Engineer: The target is an adenylyltransferase, with this sequence: MRDLPNIYTGGTFDLFHEGHVELLRSCKRLAGDGKVVVSLNTDEFIARFKAGPPVQTFRERKLVLESCRYVDLVVPNIGEEDSKESIVNACKVMNDAGISGLIEVIAIGSDWAGRDYYGQMGFTKEWLDENDLILIYIDRRTGMSTTRIKERLRDE

The starting minibinder is: MKDNIIKVVDENGGILYLIFGNGKKISAERLKRVIEKLLKIAMNYPNEKTKIRILKELKKLIEKYRELDYDLDDFSVEEILEIIDEELKKQ

Folding the sequences together gives this model.
């Protein structure tokens, strides 16, 4: 097969930490020679669902992600809750950047355990079938999160 | 109907759940494309033990659907099975 197994994942990636690294490394291992494309939440979207802005701006979070060896492309999450729109946009940006192949895999992290990942992503099993997509849920245990970093700072 | 789920423990003790939809009976054409994608994932995976685990699960998937009378007898699926068997023999 000539097509590369490109992988899409989405998230906030505020206060970039080892848990983010573990997710992205798993994505890169699954992609092999394919590309890992991150759909990065905008400041405005984060403010709505987290009751406040992120610690780092979109520009700052994008720069950090682009420096990660496991990330090949960062695109803004223009679809917000609608992952279908964001995946279509990611494909367009990939094509404009000369990245060959299709997004074939959607990866989500362990904080989705026990959740309705179809409802939260805004797509259905039928939509995945129609677009030849595989969903990979990556269940990793790590002691680090953005919330835990913030808690450490308060405990001075 | 339940999702089709392949569960694989990776080389670091993490768990990968490879999910492909099954809200309606999956078509033979969709299943063939899923099989091809999973083979690509496995053959490009850098850790040999995890690659073998994925390949074993892929073989089970193919056998399961052949038992369910899916039309998986075409030439490309047979080539995939040969590739899997060759890799498993390297154990």
């Amino acid at each position: 097969m000539r097509d590369l197994p490109n992988i899409y994942t989405g998230g906030t990636f505020d206060l970039f930490h080892e848990g983010h690294v573990e997710l992205l490394r798993s994505c890169k291992r699954l992609a092999g020679d394919g590309k890992v494309v991150v759909s990065l939440n905008t400041d405005e979207f984060i403010a709505r669902f987290k009751a406040g802005p992120p610690v780092q701006t979109f520009r700052e979070r994008k720069l950090v992600l682009e420096s990660c060896r496991y990330v090949d492309l960062v695109v803004p999450n223009i679809g917000e809750e609608d992952s279908k729109e964001s995946i279509v946009n990611a494909c367009k940006v990939m094509n404009d950047a000369g990245i060959s192949g299709l997004i074939e895999v959607i990866a989500i992290g362990s904080d989705w355990a026990g959740r309705d990942y179809y409802g939260q992503m805004g797509f259905t099993k039928e939509w995945l079938d129609e677009n030849d997509l595989i969903l990979i849920y990556i269940d990793r245990r790590t002691g680090m999160s953005t919330t835990r970093i913030k808690e450490r700072l308060r405990d001075e | 109907m339940k999702d089709n789920i392949i569960k694989v423990v990776d080389e670091n003790g993490g768990i990968l759940y490879l999910i492909f939809g099954n809200g309606k009976k999956i078509s033979a054409e969709r299943l063939k494309r899923v099989i091809e994608k999973l083979l690509k994932i496995a053959m490009n995976y850098p850790n040999e033990k995890t690659k073998i685990r994925i390949l074993k699960e892929l073989k089970k998937l193919i056998e399961k659907y052949r038992e369910l009378d899916y039309d998986l007898d075409d030439f490309s699926v047979e080539e995939i099975l040969e590739i899997i068997d060759e890799e498993l023999k390297k154990q």

Analyst: All structures and binding outcomes here are computed predictions, not measurements.

Engineer: Predict the consequence of G21S/P46F for target engagement.

Analyst: Probably much weaker engagement. The binder's loop residue Gly21 only grazes the target, whereas serine presses against target Lys125. Phe46, in another loop, lies against target Arg29 as the proline did. Losing glycine's flexibility or proline's rigidity could be costly, but the contacts don't explain the drop. The starting design stays.

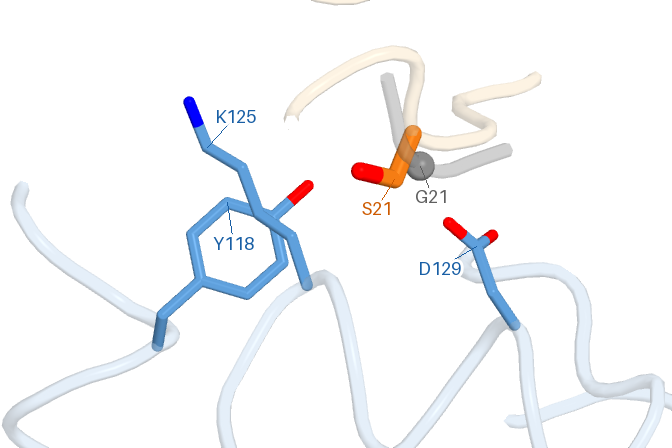
G21S beside target Tyr118, Lys125 and Asp129, with the old side chain gray, the new one orange and target residues blue. Throughout, dashed lines are the polar contacts of just the one model drawn; the text counts only contacts that most of the models share.

Engineer: Does P46Q render the binder less effective at binding the target?

Analyst: No, it is predicted to be about equally effective, and it isn't kept. Binder residue 46 trades target Arg29 for Gly32, and a few contacts come and go elsewhere. Proline therefore seems dispensable here.

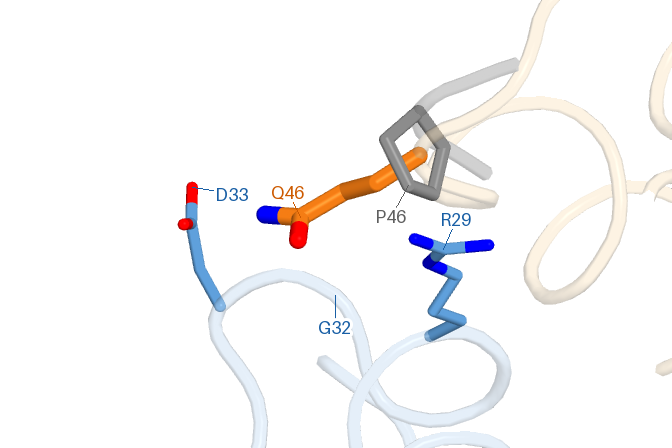
P46Q with target Arg29, Gly32 and Asp33.

Engineer: Is R30N/N44Q an upgrade?

Analyst: No, a predicted downgrade. Arg30, on the binder's first helix, forms salt bridges with target Asp129 and Asp132 and hydrogen-bonds to the backbone of Leu133. Asparagine, short and neutral, hardly reaches the aspartates. Binder residue 44 only skims the target either way. The lost charge pairing is the likelier cause, though the mutations aren't separated.

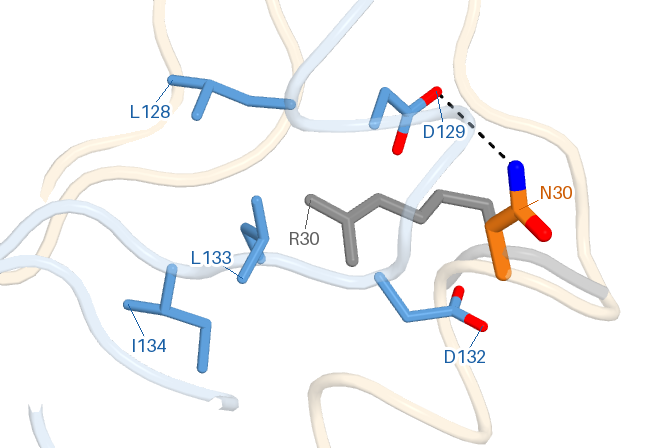
R30N with target Asp129, Asp132 and Leu133.

Engineer: Say whether L16E/R33E hurts or helps binding to the target.

Analyst: It hurts in the prediction, and the binder docks differently. Leu16, on the binder's second strand, sits against target Leu30 and Ile138; the glutamate ends up by target Tyr118 and Lys125 instead. Reversing the charge of binder Arg33 removes its salt bridge to target Asp132. Putting acids opposite a hydrophobic patch and another acid plausibly disfavors the original arrangement.

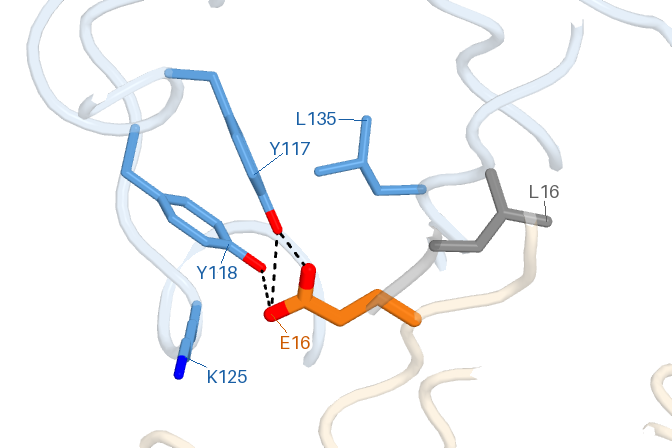
L16E with target Tyr117, Tyr118, Lys125 and Leu135, the old binder overlaid on the new pose.

Engineer: Assume R30V/K37R were introduced. Is binding predicted to drop?

Analyst: Yes, sharply, and no reliable complex emerges. Valine cannot make binder Arg30's salt bridges. Lys37, on the same helix, normally lies against target Glu104 and Ile134 and hydrogen-bonds to the Asp132 backbone. Arginine keeps its charge but changes its shape, and I can't divide the blame.

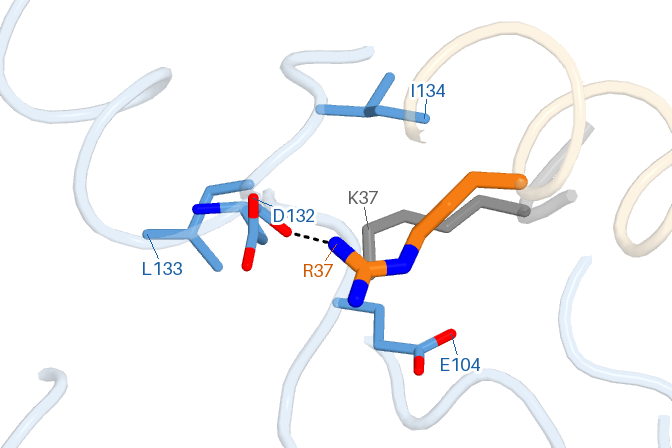
K37R with target Glu104, Asp132, Leu133 and Ile134.

Engineer: What does D10E/R33H do to target engagement?

Analyst: It probably weakens it. On the binder's first strand, Glu10 preserves the aspartate's salt bridge to target Arg140. His33, shorter than arginine and mostly uncharged, loses the bridge to target Asp132, which may be the main cost. Binder Glu11 and Leu16 also lose their contacts with target Arg29 and Leu30, respectively.

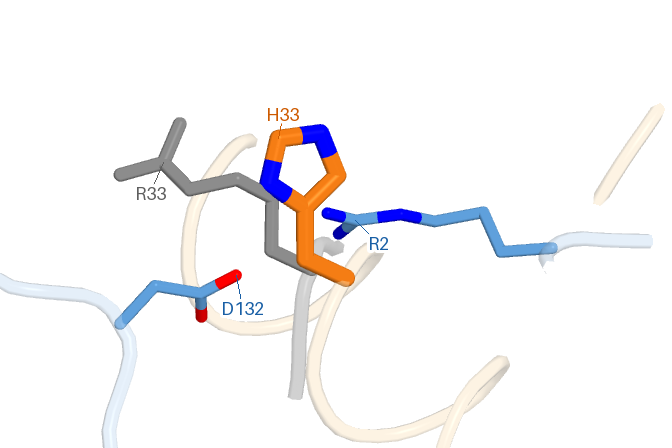
R33H with target Arg2 and Asp132.

Engineer: Does Y45V make the binder less effective?

Analyst: Yes, less effective in the prediction. The binder's loop residue Tyr45 covers both Arg29 and Leu30 of the target, while valine reaches only Leu30. Binder Arg30 also lets go of target Asp132 and Leu133. A broad ring apparently suits this surface better than a small branched side chain.

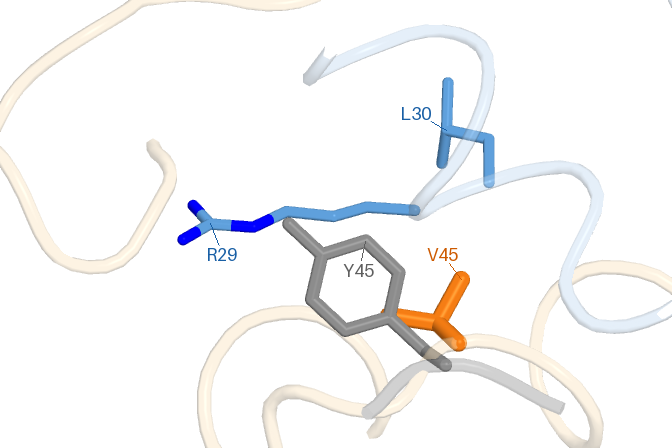
Y45V with target Arg29 and Leu30.

Engineer: Would D3N be an upgrade?

Analyst: No, more of a predicted sidegrade. Asp3, near the binder's N-terminus, hydrogen-bonds to target Tyr117 and Tyr118 and pairs with Lys125. Asparagine makes no lasting contact, yet little changes, so those interactions seem to contribute little. The starting design remains the best design so far.

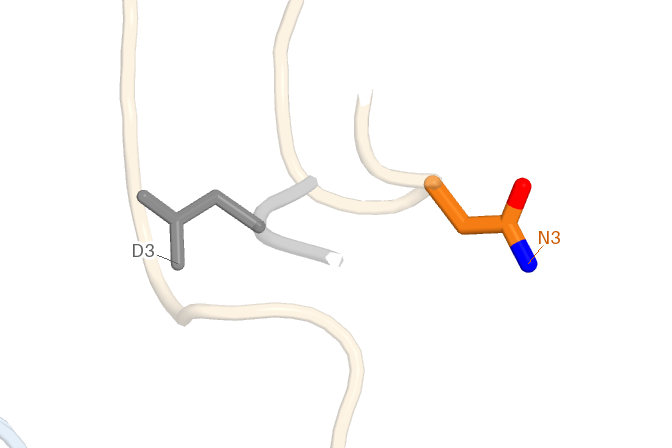
D3N, with the old binder overlaid on the new pose and no target residue close enough to draw.

Engineer: Does L16G/K24F hurt or help?

Analyst: It is predicted to hurt badly, leaving no dependable docking arrangement. Glycine removes the binder side chain that meets target Leu30 and Ile138, and it tends to destabilize strands. The binder's loop residue Lys24 only brushed target Glu126, so I suspect L16G more, without being able to clear the phenylalanine.

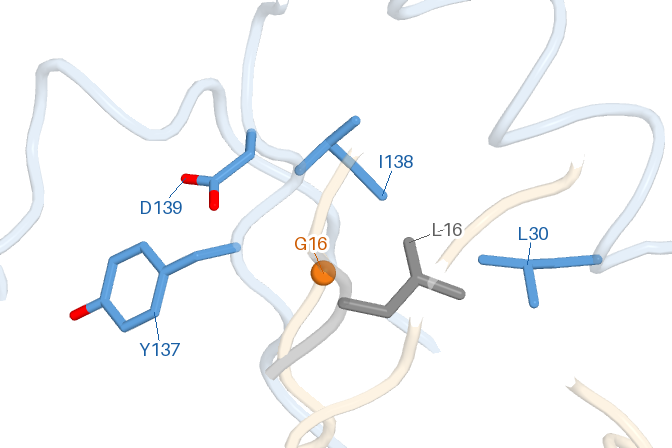
L16G with target Leu30, Tyr137, Ile138 and Asp139.

Engineer: Suppose E36P goes in. Is binding predicted to drop?

Analyst: Yes, it is predicted to drop. Binder Glu36 has no stable contact, and proline picks up target Met1. But the binder shifts, losing salt bridges to target Lys125, Arg140 and Arg29. Proline lacks the backbone NH a helix needs, so it may distort the helix carrying binder Arg30, Arg33 and Lys37.

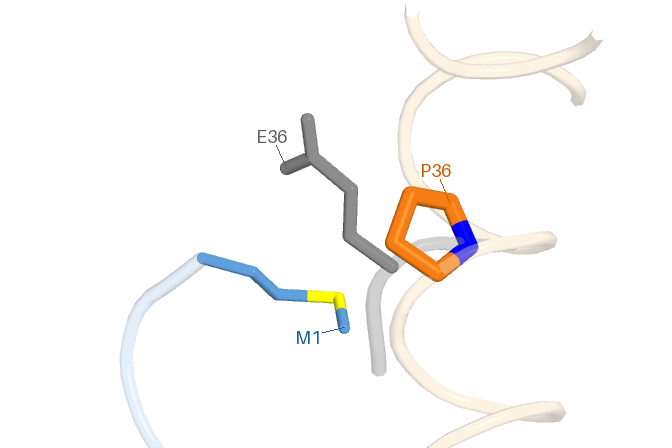
E36P with target Met1.

Engineer: Predict the consequence of R30L for engagement.

Analyst: Probably weaker engagement. The binder docks another way, with its new leucine against target Pro5, Leu30 and Val105, instead of the aspartates that arginine engaged. This variant isolates binder position 30 and agrees with the asparagine and valine variants: a long, positive side chain seems to help hold the helix at target Asp129 and Asp132.

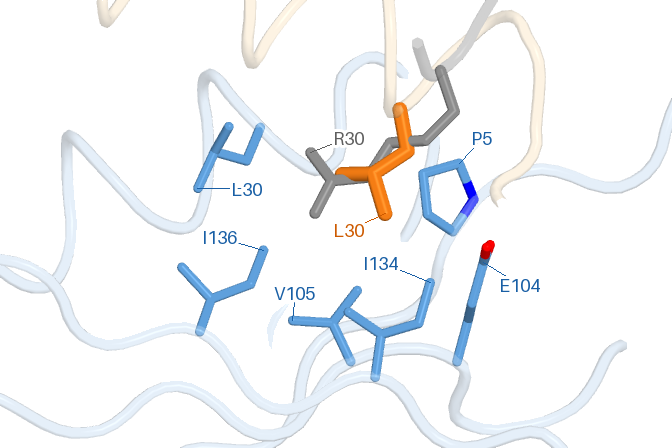
R30L with target Pro5, Leu30, Val105 and their neighbors, the old binder overlaid on the new pose.

Engineer: Does E11R render the binder less effective?

Analyst: Yes, predicted binding is weaker. The binder's loop residue Glu11 pairs with target Arg29, whereas arginine finds no regular partner, presumably because like charges repel. Binder Asp10 also loses its bridge to target Arg140, and Leu16 slips off target Leu30.

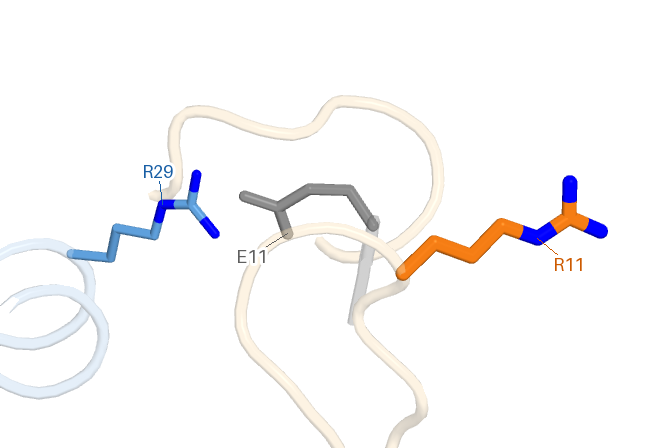
E11R with target Arg29.

Engineer: Is V34F/E36S an upgrade?

Analyst: Yes, a predicted upgrade, and it becomes the best design so far. On the binder's first helix, Val34 hardly reaches target Ile134, while phenylalanine rests against both Ile134 and Asp132. Residue 36 stays out of contact. Binder Asn22 gains contacts with target Glu126 and Asp129, although binder Ile19 and Arg30 give up some of theirs. The ring plausibly fills spare room, but no variant separates it from the serine.

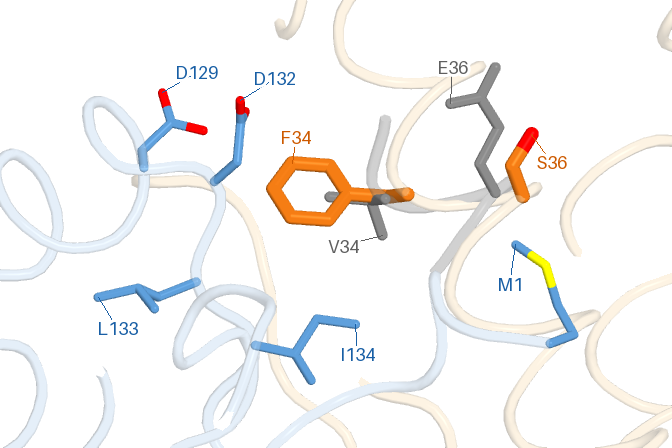
V34F/E36S with target Met1, Asp129, Asp132, Leu133 and Ile134.

Engineer: On that new design, say whether N4V/L16Y hurts or helps.

Analyst: It hurts a great deal in the prediction. Binder residue 4 has no persistent contact in either form. Tyr16 leaves leucine's spot at target Leu30 and Ile138 and only grazes Ile136 and Tyr137. The binder shifts, pulling its Phe34 off target Asp132 and its Leu38 off Ile134. Tyrosine may be too bulky, although N4V could contribute.

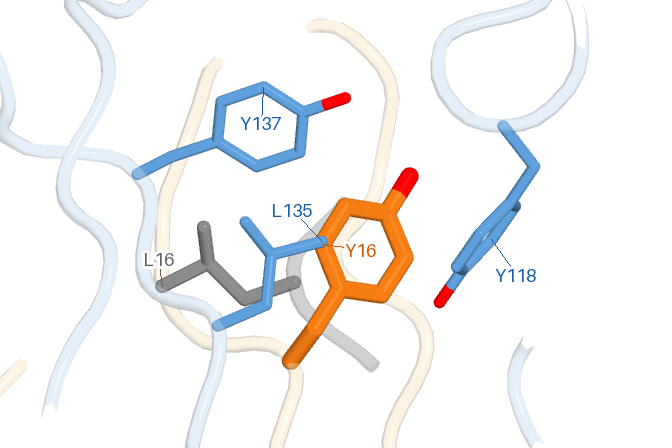
L16Y with target Tyr118, Leu135 and Tyr137, the old binder overlaid on the new pose.

Engineer: Assume G14N/K40R were introduced. Is binding predicted to drop?

Analyst: Yes, steeply, with no trustworthy placement of the binder. Its Gly14, on the second strand, lies just within reach of target Asp139, Arg140 and Arg141, and its helical Lys40 pairs with target Asp3. Arginine retains that charge, so I lean toward asparagine crowding the strand or disturbing its backbone, but that is conjecture.

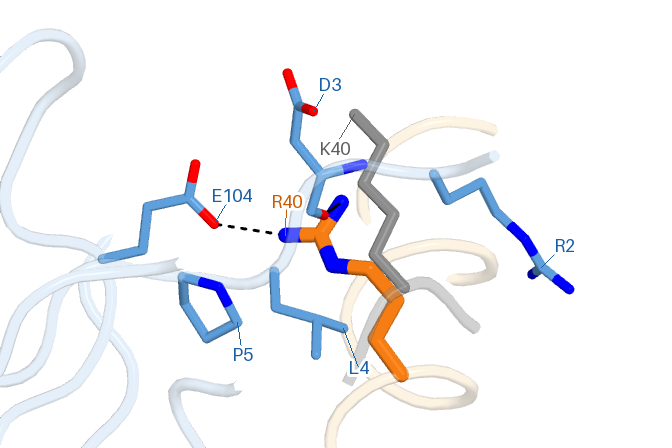
K40R with target Arg2, Asp3, Leu4, Pro5 and Glu104.

Engineer: What do you expect from I15T for target engagement?

Analyst: Probably stronger engagement, making this the best design so far, with V34F/E36S retained. Threonine is branched like isoleucine, which suits the binder's second strand, and it keeps the backbone hydrogen bond to target Asp139. The contact changes are remote: binder Gly21, Asn22 and Gly23 now bond to target Asp129 through their backbones, replacing Asn22's earlier contacts. That may seat the loop better, but how threonine brings it about is unclear.

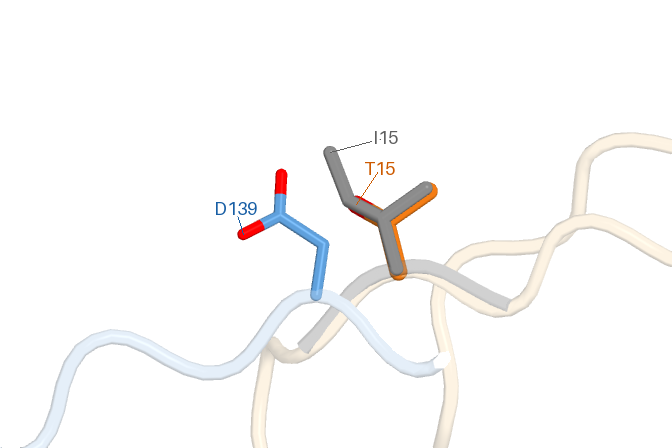
I15T with target Asp139.

Engineer: Does N12D make that binder less effective?

Analyst: No, about equally effective by prediction, so it isn't carried forward. The binder's loop residue Asn12 only skirts the target, while aspartate forms salt bridges with target Arg25 and Arg29. Binder Tyr17 gains a contact with target Asp139, and Arg30 loses a hydrogen bond to the Asp129 backbone. The new bridges may do little more than repay the cost of shedding water.

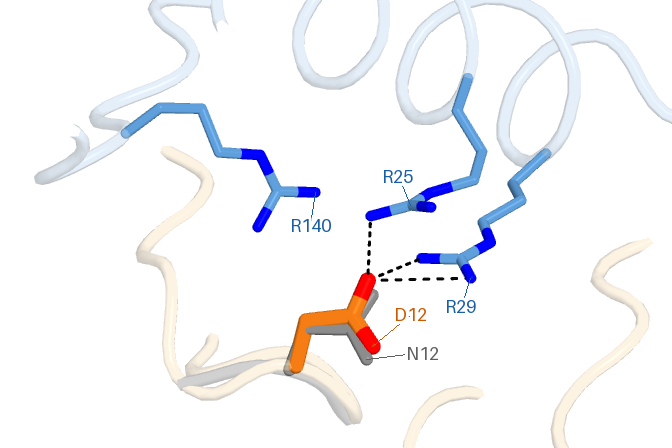
N12D with target Arg25, Arg29 and Arg140.

Engineer: Is D3E an upgrade?

Analyst: No, a predicted sidegrade, and it isn't kept. In the best design so far, binder Asp3 no longer holds on to the target. The longer glutamate reaches target Lys125, without evident benefit. As with D3N, this position seems to matter little.

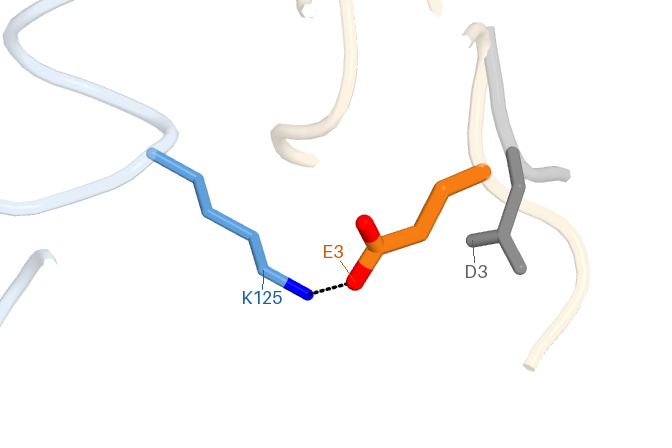
D3E with target Lys125.

Engineer: Which design comes out best overall?

Analyst: The one carrying I15T/V34F/E36S. It is predicted to bind far better than the starting design, with a confidently modelled interface. Its sequence is: MKDNIIKVVDENGGTLYLIFGNGKKISAERLKRFISKLLKIAMNYPNEKTKIRILKELKKLIEKYRELDYDLDDFSVEEILEIIDEELKKQ

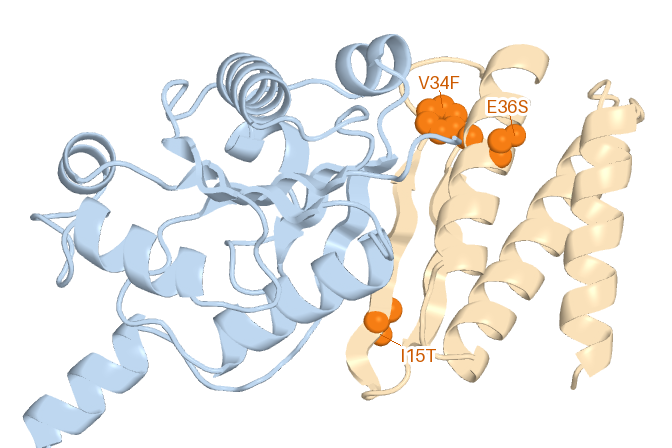
The whole final complex, with the target pale blue, the binder pale orange and side chains that differ from the start as orange spheres.

Engineer: What does this target want from a binder?

Analyst: The predictions favor a strand that pairs with the target's own, with binder residues 15, 17 and 19 making backbone hydrogen bonds to target Asp139, Tyr137 and Leu135. Threonine is preferred to isoleucine at 15. Binder Leu16 and Leu18 supply medium-sized hydrophobic side chains for target Leu30, Ile138 and Ile136, and the backbone of binder loop 21 to 23 grips target Asp129.

On the binder's helix, they favor long, positive side chains at 30, 33 and 37 around target Asp129 and Asp132, with Phe34 and Leu38 against target Ile134. On the basic side of the site, they favor acids at binder 10 and 11 for target Arg140 and Arg29, and a ring at 45 spanning target Arg29 and Leu30.

They argue against replacing binder Arg30 with a neutral residue, reversing the charge at 11, shrinking Tyr45 or putting proline in the helix. Changes to binder Leu16, Arg33, Gly14 and Gly21 also look risky, though each comes only paired with another mutation. Extra salt bridges from binder positions 3 and 12 bring no predicted gain.